Engineer: The target is the bacterial flagellar secretion chaperone FliS.

Target sequence: MSDLYSGNAIQERYLETSVETAHPVQLIVMLYDGAVRFLQQGIEAIEARRIDDQNRCLVKTQNILAELMSSLNFEAGGEIAANLLKLYTYMYESLVQANLEDDADSAKKVLTMLDDLRDGWRQIAEQYGAEAARPQVREVSLHG

Starting binder sequence: MTKEEELQALKEEVLEKVDEKYEDDAIQAKAKVLMIYVLKQLKKAAESKEEALDAMIDFAKELIEEIQ

Modelled complex:
């Protein structure tokens, strides 16, 4: 169990690969970005009655949710991982139903949930600051 | 102290307790994301700013007790 002392081989391996030097949070943000993009396209397809596009985009969103679910660490995360699993499962099942019923409104509710969670992950990614020297294109934030 | 100031202080206390309780950075991040998400949902569900602040303050207090 050398992981507990300093020589975490998994962390060192990630640091050696330039693609994988980002913390897991940055990868999660990228997954959320994809899910939001596909879900937006899926909602547009529902409204335009483009059933093939609708199904393709919603399934891609569902696949990303499944990837997020599979990335949960229940041994270390306990209750936190269980809560995220409940949220991802709810979103996944809601999108299955929205696809079956051609229900853009239900899909939009899931989009709002994804957007809110993504914003949370982005805030945490900024706190880690590990990769970010880049300028951020942000609105002027309201203080107070 | 205003309710906005009380909420901000409670949020900071939650962040400290998460950092103290969990050693794994990914778990810390997940806990913080859940807090942010729940606070946003309480704000959206509220019918007024006062109701939103009351609900968020109550949640933050409960979360502090849970994290111990």
């Amino acid at each position: 169990m050398s992981d507990l002392y300093s020589g975490n081989a998994i962390q060192e391996r990630y640091l050696e690969t330039s693609v994988e030097t980002a913390h897991p949070v940055q990868l999660i943000v990228m997954l959320y970005d994809g899910a939001v993009r596909f879900l937006q396209q899926g909602i547009e397809a529902i409204e335009a009655r483009r059933i093939d596009d609708q199904n393709r985009c919603l399934v891609k969103t569902q696949n990303i949710l499944a990837e997020l679910m599979s990335s949960l660490n229940f041994e270390a995360g306990g209750e936190i991982a269980a809560n995220l699993l409940k949220l991802y499962t709810y979103m996944y099942e809601s999108l299955v139903q929205a696809n079956l019923e051609d229900d853009a409104d239900s899909a939009k509710k899931v989009l709002t949930m994804l957007d809110d969670l993504r914003d949370g992950w982005r805030q945490i990614a900024e706190q880690y600051g590990a990769e970010a020297a880049r300028p951020q294109v942000r609105e002027v934030s309201l203080h107070g | 102290m205003t309710k906005e100031e009380e909420l901000q202080a409670l949020k900071e206390e939650v962040l400290e307790k998460v950092d103290e309780k969990y050693e794994d950075d990914a778990i810390q991040a997940k806990a913080k994301v859940l807090m942010i998400y729940v606070l946003k949902q309480l704000k959206k569900a509220a019918e007024s700013k006062e109701e939103a602040l009351d609900a968020m303050i109550d949640f933050a207090k409960e979360l502090i007790e849970e994290i111990q």

Analyst: Every structure and effect described here comes from computational prediction, with nothing measured.

Engineer: What does Y37I, in the binder's second helix, do?

Analyst: It underperforms the starting sequence in silico. Y37 rests against target L87, D116 and L117, whereas the isoleucine mutant cannot be placed on FliS with confidence. A shorter, branched side chain probably fails to cover the surface that the ring spans. The start remains the parent sequence.

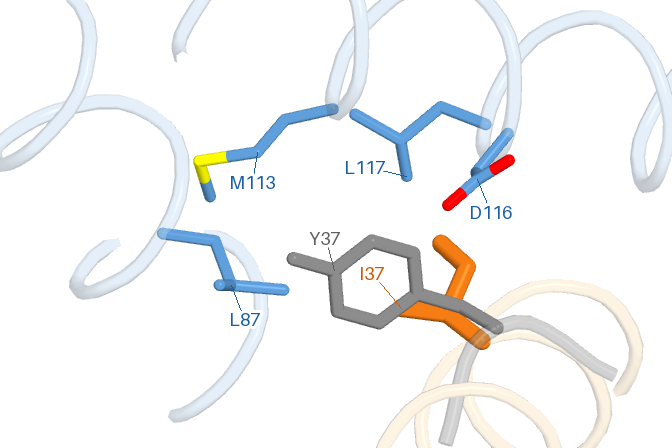
Binder mutation Y37I is shown with the old side chain in gray, the new one in orange, and target L87, M113, D116 and L117 in blue. The close-ups each come from a single predicted structure, whose polar contacts are dashed; a bond that most other predictions lack is treated as absent in the text.

Engineer: How about L34I/K40R, on the same helix?

Analyst: This mutant underperforms too and is dropped. In the parent sequence, L34 touches target I80 and L84, while K40 lies against target D116 and forms a salt bridge with D119. The mutant has no reliable placement. Both mutations preserve chemical class, so shape may matter, but their effects cannot be separated.

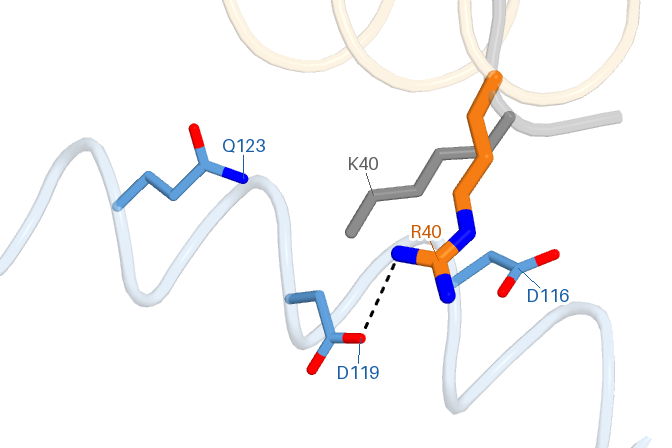
K40R is shown near target D116, D119 and Q123.

Engineer: What happens with A29L/K44Y?

Analyst: The pair underperforms, so the parent sequence stays. Binder A29 only grazes target V25, W121, I124 and Y128, and binder K44 makes a salt bridge with target D116. Tyrosine cannot supply that charge, and leucine adds bulk, but the predicted complex is too uncertain to show which matters.

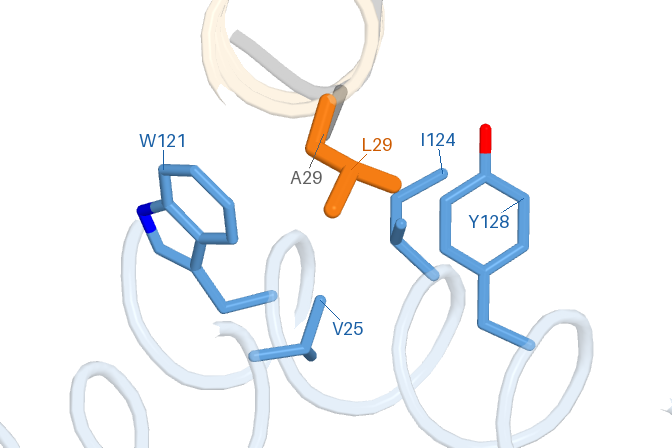
A29L appears with target V25, W121, I124 and Y128.

Engineer: And Y22E/K40I?

Analyst: It underperforms in silico and is set aside. Y22, in the loop before the binder's second helix, contacts target I80, a nonpolar partner that should suit glutamate poorly. K40I removes the charge that pairs with target D119. Either could contribute, and no dependable binding arrangement emerges.

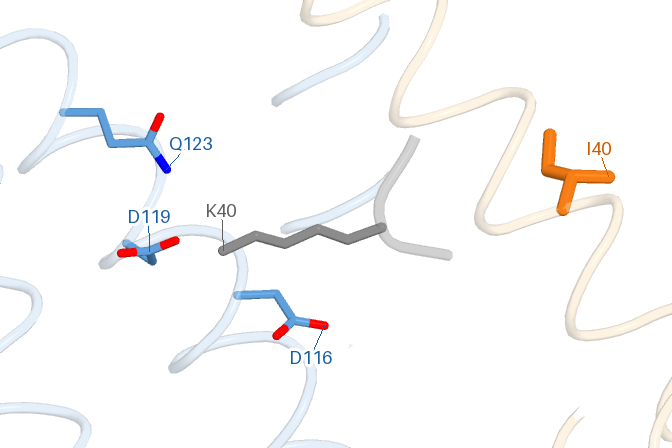
K40I is overlaid on the parent sequence's pose beside target D116, D119 and Q123.

Engineer: What does A26L do, near the beginning of the second helix?

Analyst: It outperforms the parent sequence by a wide margin. Alanine has no consistent contact there, while leucine reaches target P24 and W121. Binder D25 also settles against target Y128, and binder A29 against target W121. The larger hydrophobic side chain plausibly anchors this end of the helix. A26L is carried forward.

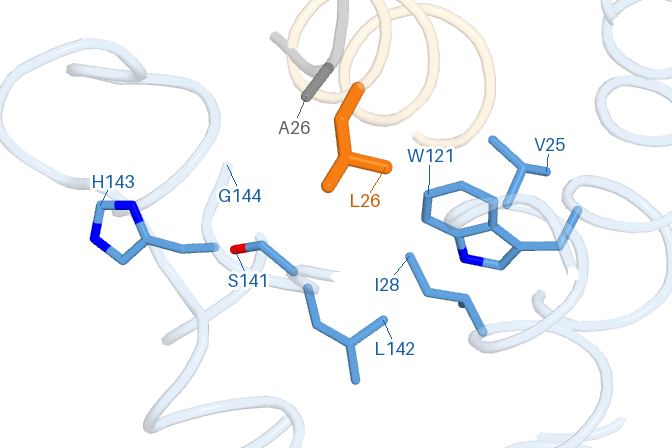
A26L is drawn with target residues including V25, I28 and W121.

Engineer: On that background, how does Y37N fare?

Analyst: It underperforms severely and is not kept. The tyrosine's contacts with target L87, D116 and L117 give way to an uncertain placement. Asparagine is small and polar, so together with Y37I this suggests that the patch prefers a broad ring.

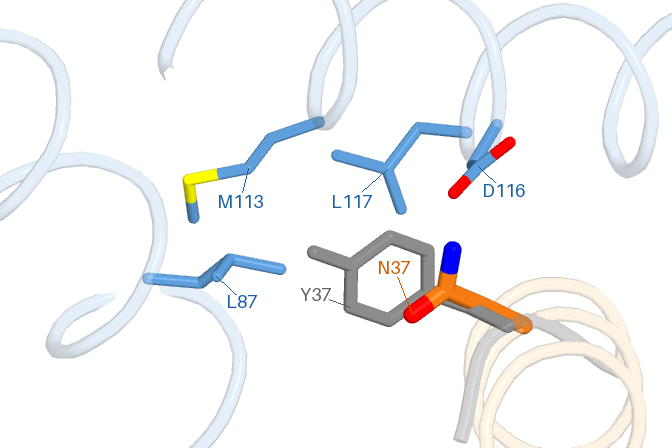
Y37N is shown beside target L87, M113, D116 and L117.

Engineer: What about D25G/V33W?

Analyst: The parent sequence far outperforms it. Binder D25 lies against target Y128, and binder V33 sits over target G120, W121 and I124. Glycine could loosen the start of the helix, and tryptophan could crowd a close fit. Without a trustworthy model of the mutant complex, both remain possibilities.

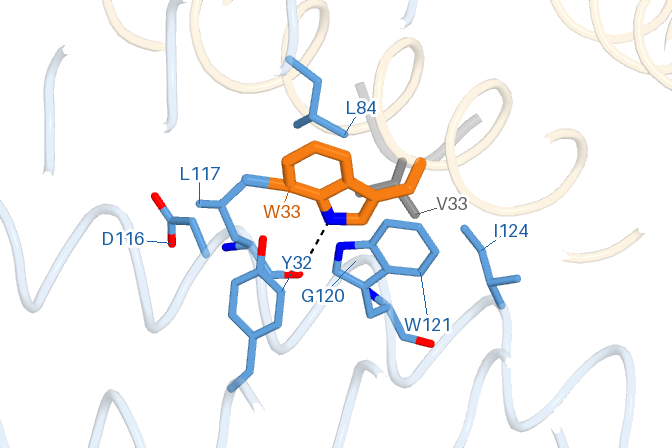
V33W appears among target residues including L117, G120, W121 and I124.

Engineer: How does Y22Q/E66D compare?

Analyst: It underperforms heavily, leaving the parent sequence in place. Binder Y22 normally touches target I80, while E66, in the binder's third helix, sits near the similarly charged target E79. The mutant finds no convincing position. Losing the ring is a plausible cause, though the shorter acid may also contribute.

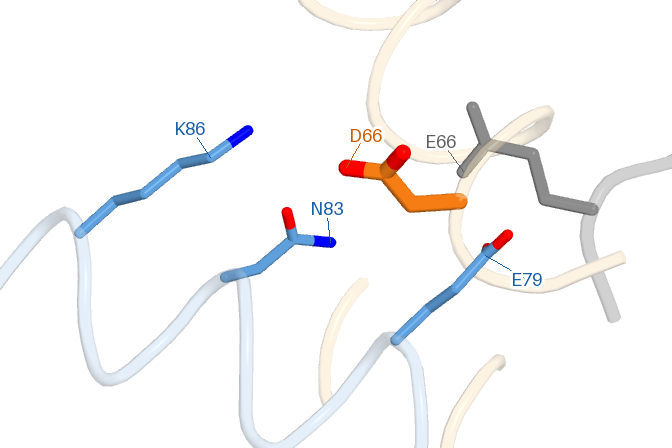
E66D is overlaid on the parent sequence's pose near target E79, N83 and K86.

Engineer: And L15Y/K30E?

Analyst: This mutant strongly outperforms in silico and becomes the parent sequence, with A26L retained. In the binder's first helix, L15 has no lasting contact, but Y15 reaches target I124. In the second, E30 lies against target L84 and W121, just as lysine does. The added contact or the charge reversal could be responsible, and this pair alone cannot distinguish them.

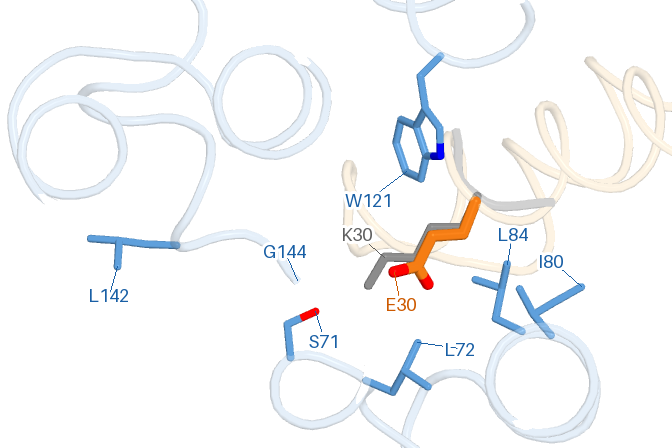
K30E is shown with target residues including L72, I80, L84 and W121.

Engineer: What does Y15K do to the new parent sequence?

Analyst: It performs about the same, so Y15 stays. Lysine gives up the contact with target I124 and makes no steady replacement. That suggests the tyrosine contact adds little to predicted binding, and points indirectly to K30E for the preceding gain.

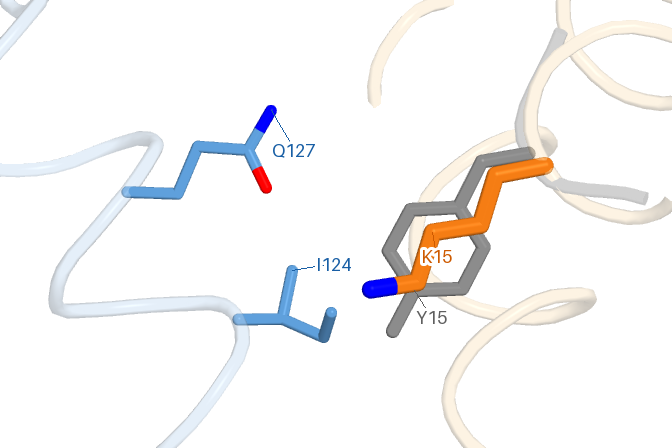
Y15K appears beside target I124 and Q127.

Engineer: What comes of V33Y/Y37F?

Analyst: It underperforms by a large margin and is discarded. Binder V33 fits against target G120, W121 and I124, and binder Y37 against target L87, D116 and L117, but the mutant's placement is unresolved. Since glycine lets a neighboring helix approach closely, a ring opposite G120 may be too bulky. The lost hydroxyl at binder position 37 is not tested separately.

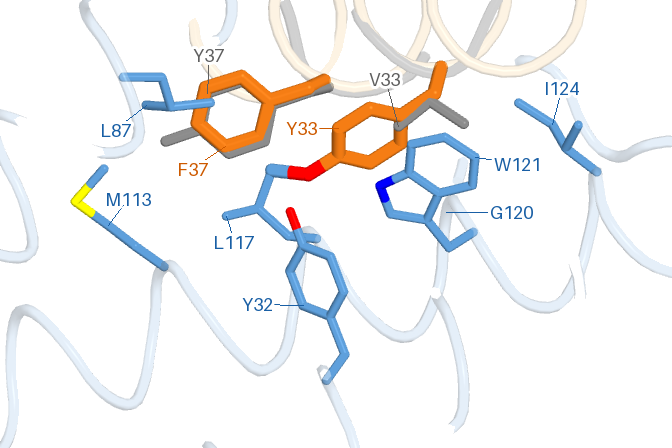
V33Y/Y37F is drawn with target residues including L87, L117, G120 and W121.

Engineer: How about E30F?

Analyst: It underperforms sharply, and E30 is retained. Phenylalanine keeps the contacts with target L84 and W121 and adds L72, but the binder shifts and its Y15 leaves target I124. A rigid ring may force a less favorable seating than a flexible side chain does, even among hydrophobic neighbors.

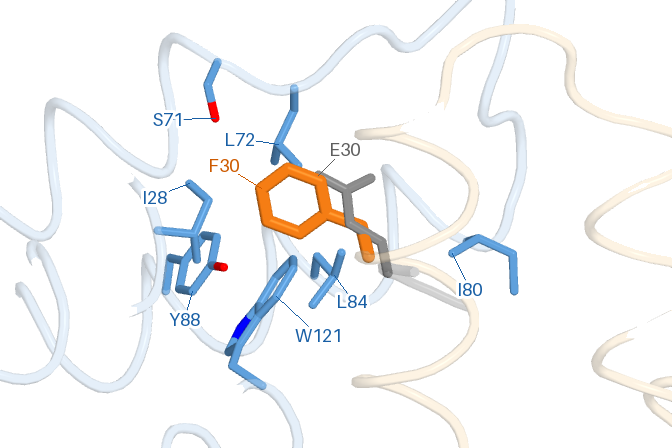
E30F is shown among target residues including L72, L84 and W121.

Engineer: What is the effect of K40M?

Analyst: The mutant is roughly level with the parent sequence and is not adopted. K40 now forms salt bridges with target D116 and D119, and methionine lies against those same residues without a charge. Binder Y15 also loses target I124. A long, flexible side chain appears sufficient here, at least on this background.

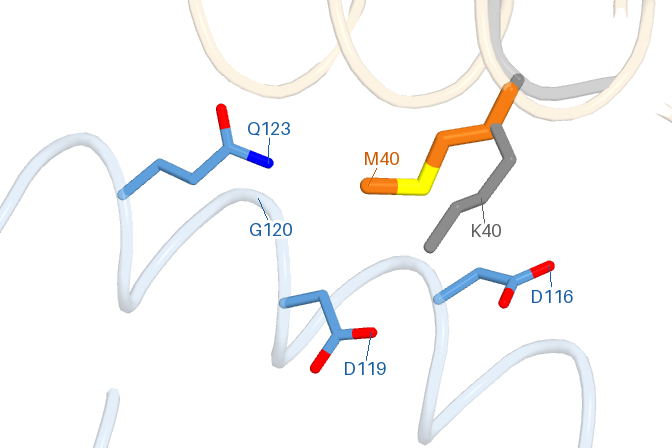
K40M appears with target D116, D119, G120 and Q123.

Engineer: And V33W by itself?

Analyst: It greatly underperforms in silico, so valine stays. Tryptophan keeps target G120 and W121, loses I124, and reaches L84, L87 and L117, hydrogen bonding to the L117 backbone. Binder Q28 gains a hydrogen bond to target Y128, and binder A29 gains target V25 and Y128. However, binder L34 leaves target I80 and L84, and binder I36 leaves target G120. The large ring seems to win its contacts by prying its neighbors away.

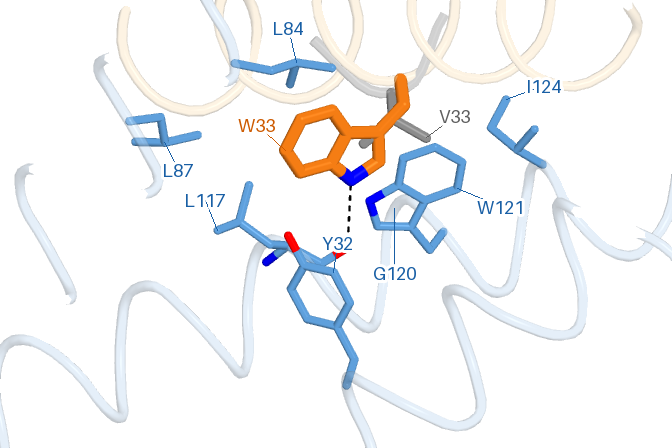
V33W is drawn with target residues including L84, L87, L117, G120 and W121.

Engineer: How does Q41N fare?

Analyst: There is little change, and the parent sequence stands. Binder Q41 hydrogen bonds to target D116, while the shorter asparagine only brushes it. That bond appears dispensable, perhaps because binder K40 and K44 also engage the same aspartate.

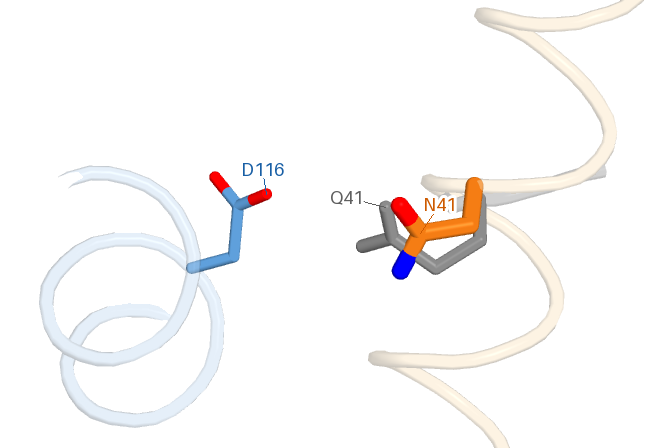
Q41N is shown next to target D116.

Engineer: What about Y15V?

Analyst: It essentially matches the parent sequence, which is kept. Valine loses the contact with target I124, and binder E66 comes near the like charge of target E79, without an evident penalty. As with lysine, position 15 seems not to need its ring.

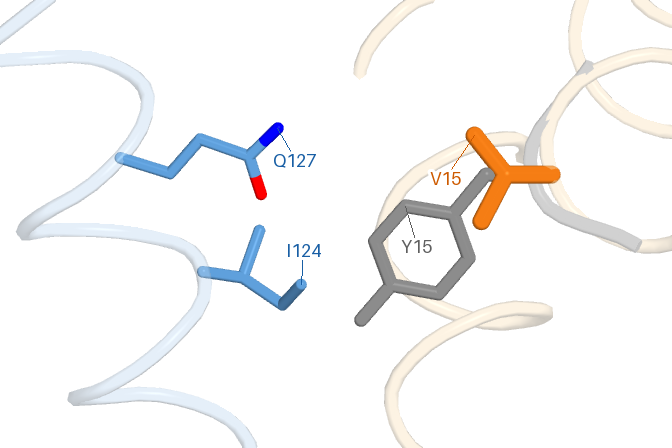
Y15V appears near target I124 and Q127.

Engineer: What does Y22F/V33R do?

Analyst: It underperforms by a long way and is dropped. The parent sequence has Y22 against target I80 and V33 against target G120, W121 and I124, while the mutant has no credible placement. Phenylalanine preserves the ring, so a long, charged arginine in the snug valine site is the likelier problem, though it is not isolated.

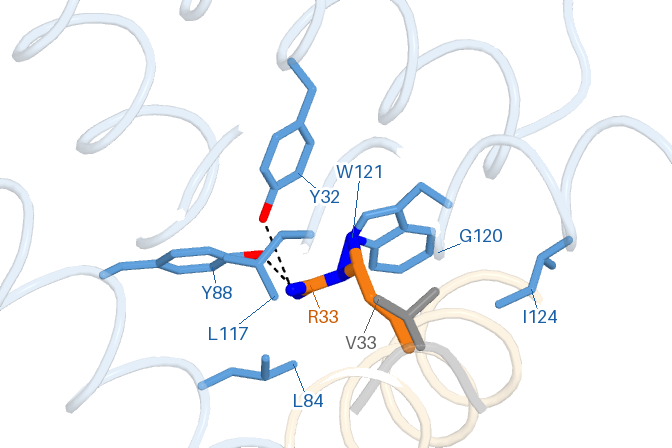
V33R is shown among target residues including L117, G120, W121 and I124.

Engineer: And I27V/E30Q?

Analyst: The result is on par with the parent sequence, and neither mutation is carried forward. Valine keeps the isoleucine's contacts with target loop residues A76 and G77, and glutamine keeps the glutamate's with target L84 and W121. A negative charge at binder position 30 therefore looks unnecessary. Removing lysine's positive charge may be what matters, although the contacts do not explain why.

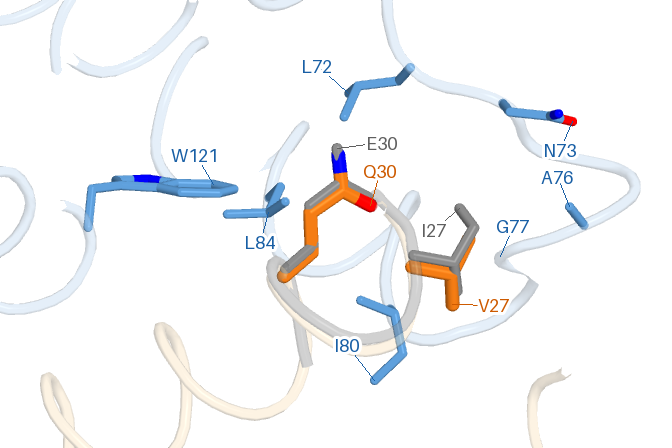
I27V/E30Q is drawn with target residues including A76, G77, L84 and W121.

Engineer: How does A29F/Y37F compare?

Analyst: It performs comparably in silico, so the parent sequence is unchanged. Binder A29 touches target W121, and F29 extends to V25, I124 and Y128 as well. Binder F37 retains target L87, D116 and L117 and adds M113. Binder I27 gains target I80, while binder Y15 loses target I124. The extra contacts bring no net benefit, and the Y37 hydroxyl seems optional, unless the mutations offset each other.

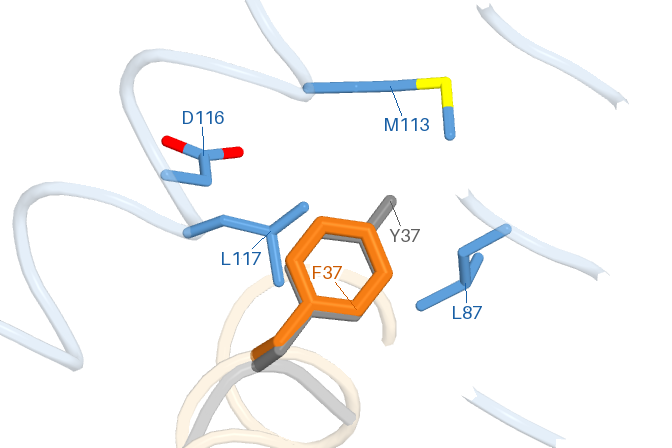
Y37F appears with target L87, M113, D116 and L117.

Engineer: Which sequence is best overall?

Analyst: The one carrying L15Y/A26L/K30E, which far outperforms the start in silico and has a confidently predicted interface.

Final binder sequence: MTKEEELQALKEEVYEKVDEKYEDDLIQAEAKVLMIYVLKQLKKAAESKEEALDAMIDFAKELIEEIQ

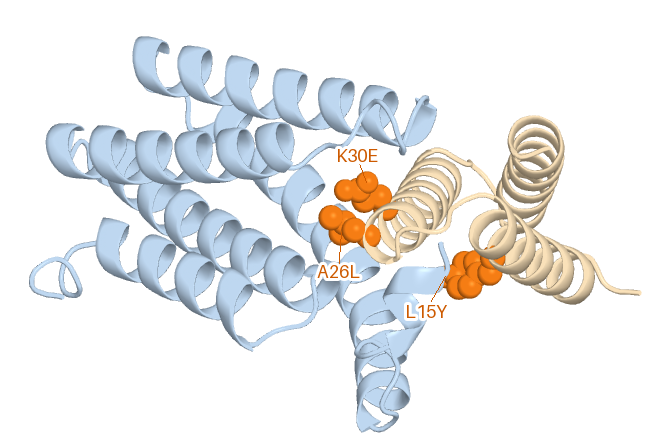
The whole final complex shows FliS in pale blue and the binder in pale orange, with the L15Y, A26L and K30E side chains as orange spheres.

Engineer: What does FliS want from a binder?

Analyst: The predictions favor a binder whose second helix lies closely along target I80, L84 and L87 and the stretch from D116 to Y128. Leucine at binder position 26, against target W121, gives the clearest individual gain. Position 33 favors compact valine opposite target G120, and position 37 an aromatic ring against target L87 and L117. At position 30, glutamate or glutamine appears suitable. Binder Y22 and L34, both against target I80, are sensible to preserve, although that evidence comes only from paired mutations.

The predictions are more permissive at binder positions 15 and 41, and position 40 accepts methionine as well as lysine beside target D116 and D119. They disfavor bulky residues at binder position 33, phenylalanine and possibly lysine at 30, and smaller, nonaromatic residues at 37. Added bulk seems to help where it reaches unused hydrophobic surface while leaving the rest of the helix seated, but extra contacts alone do not ensure stronger predicted binding.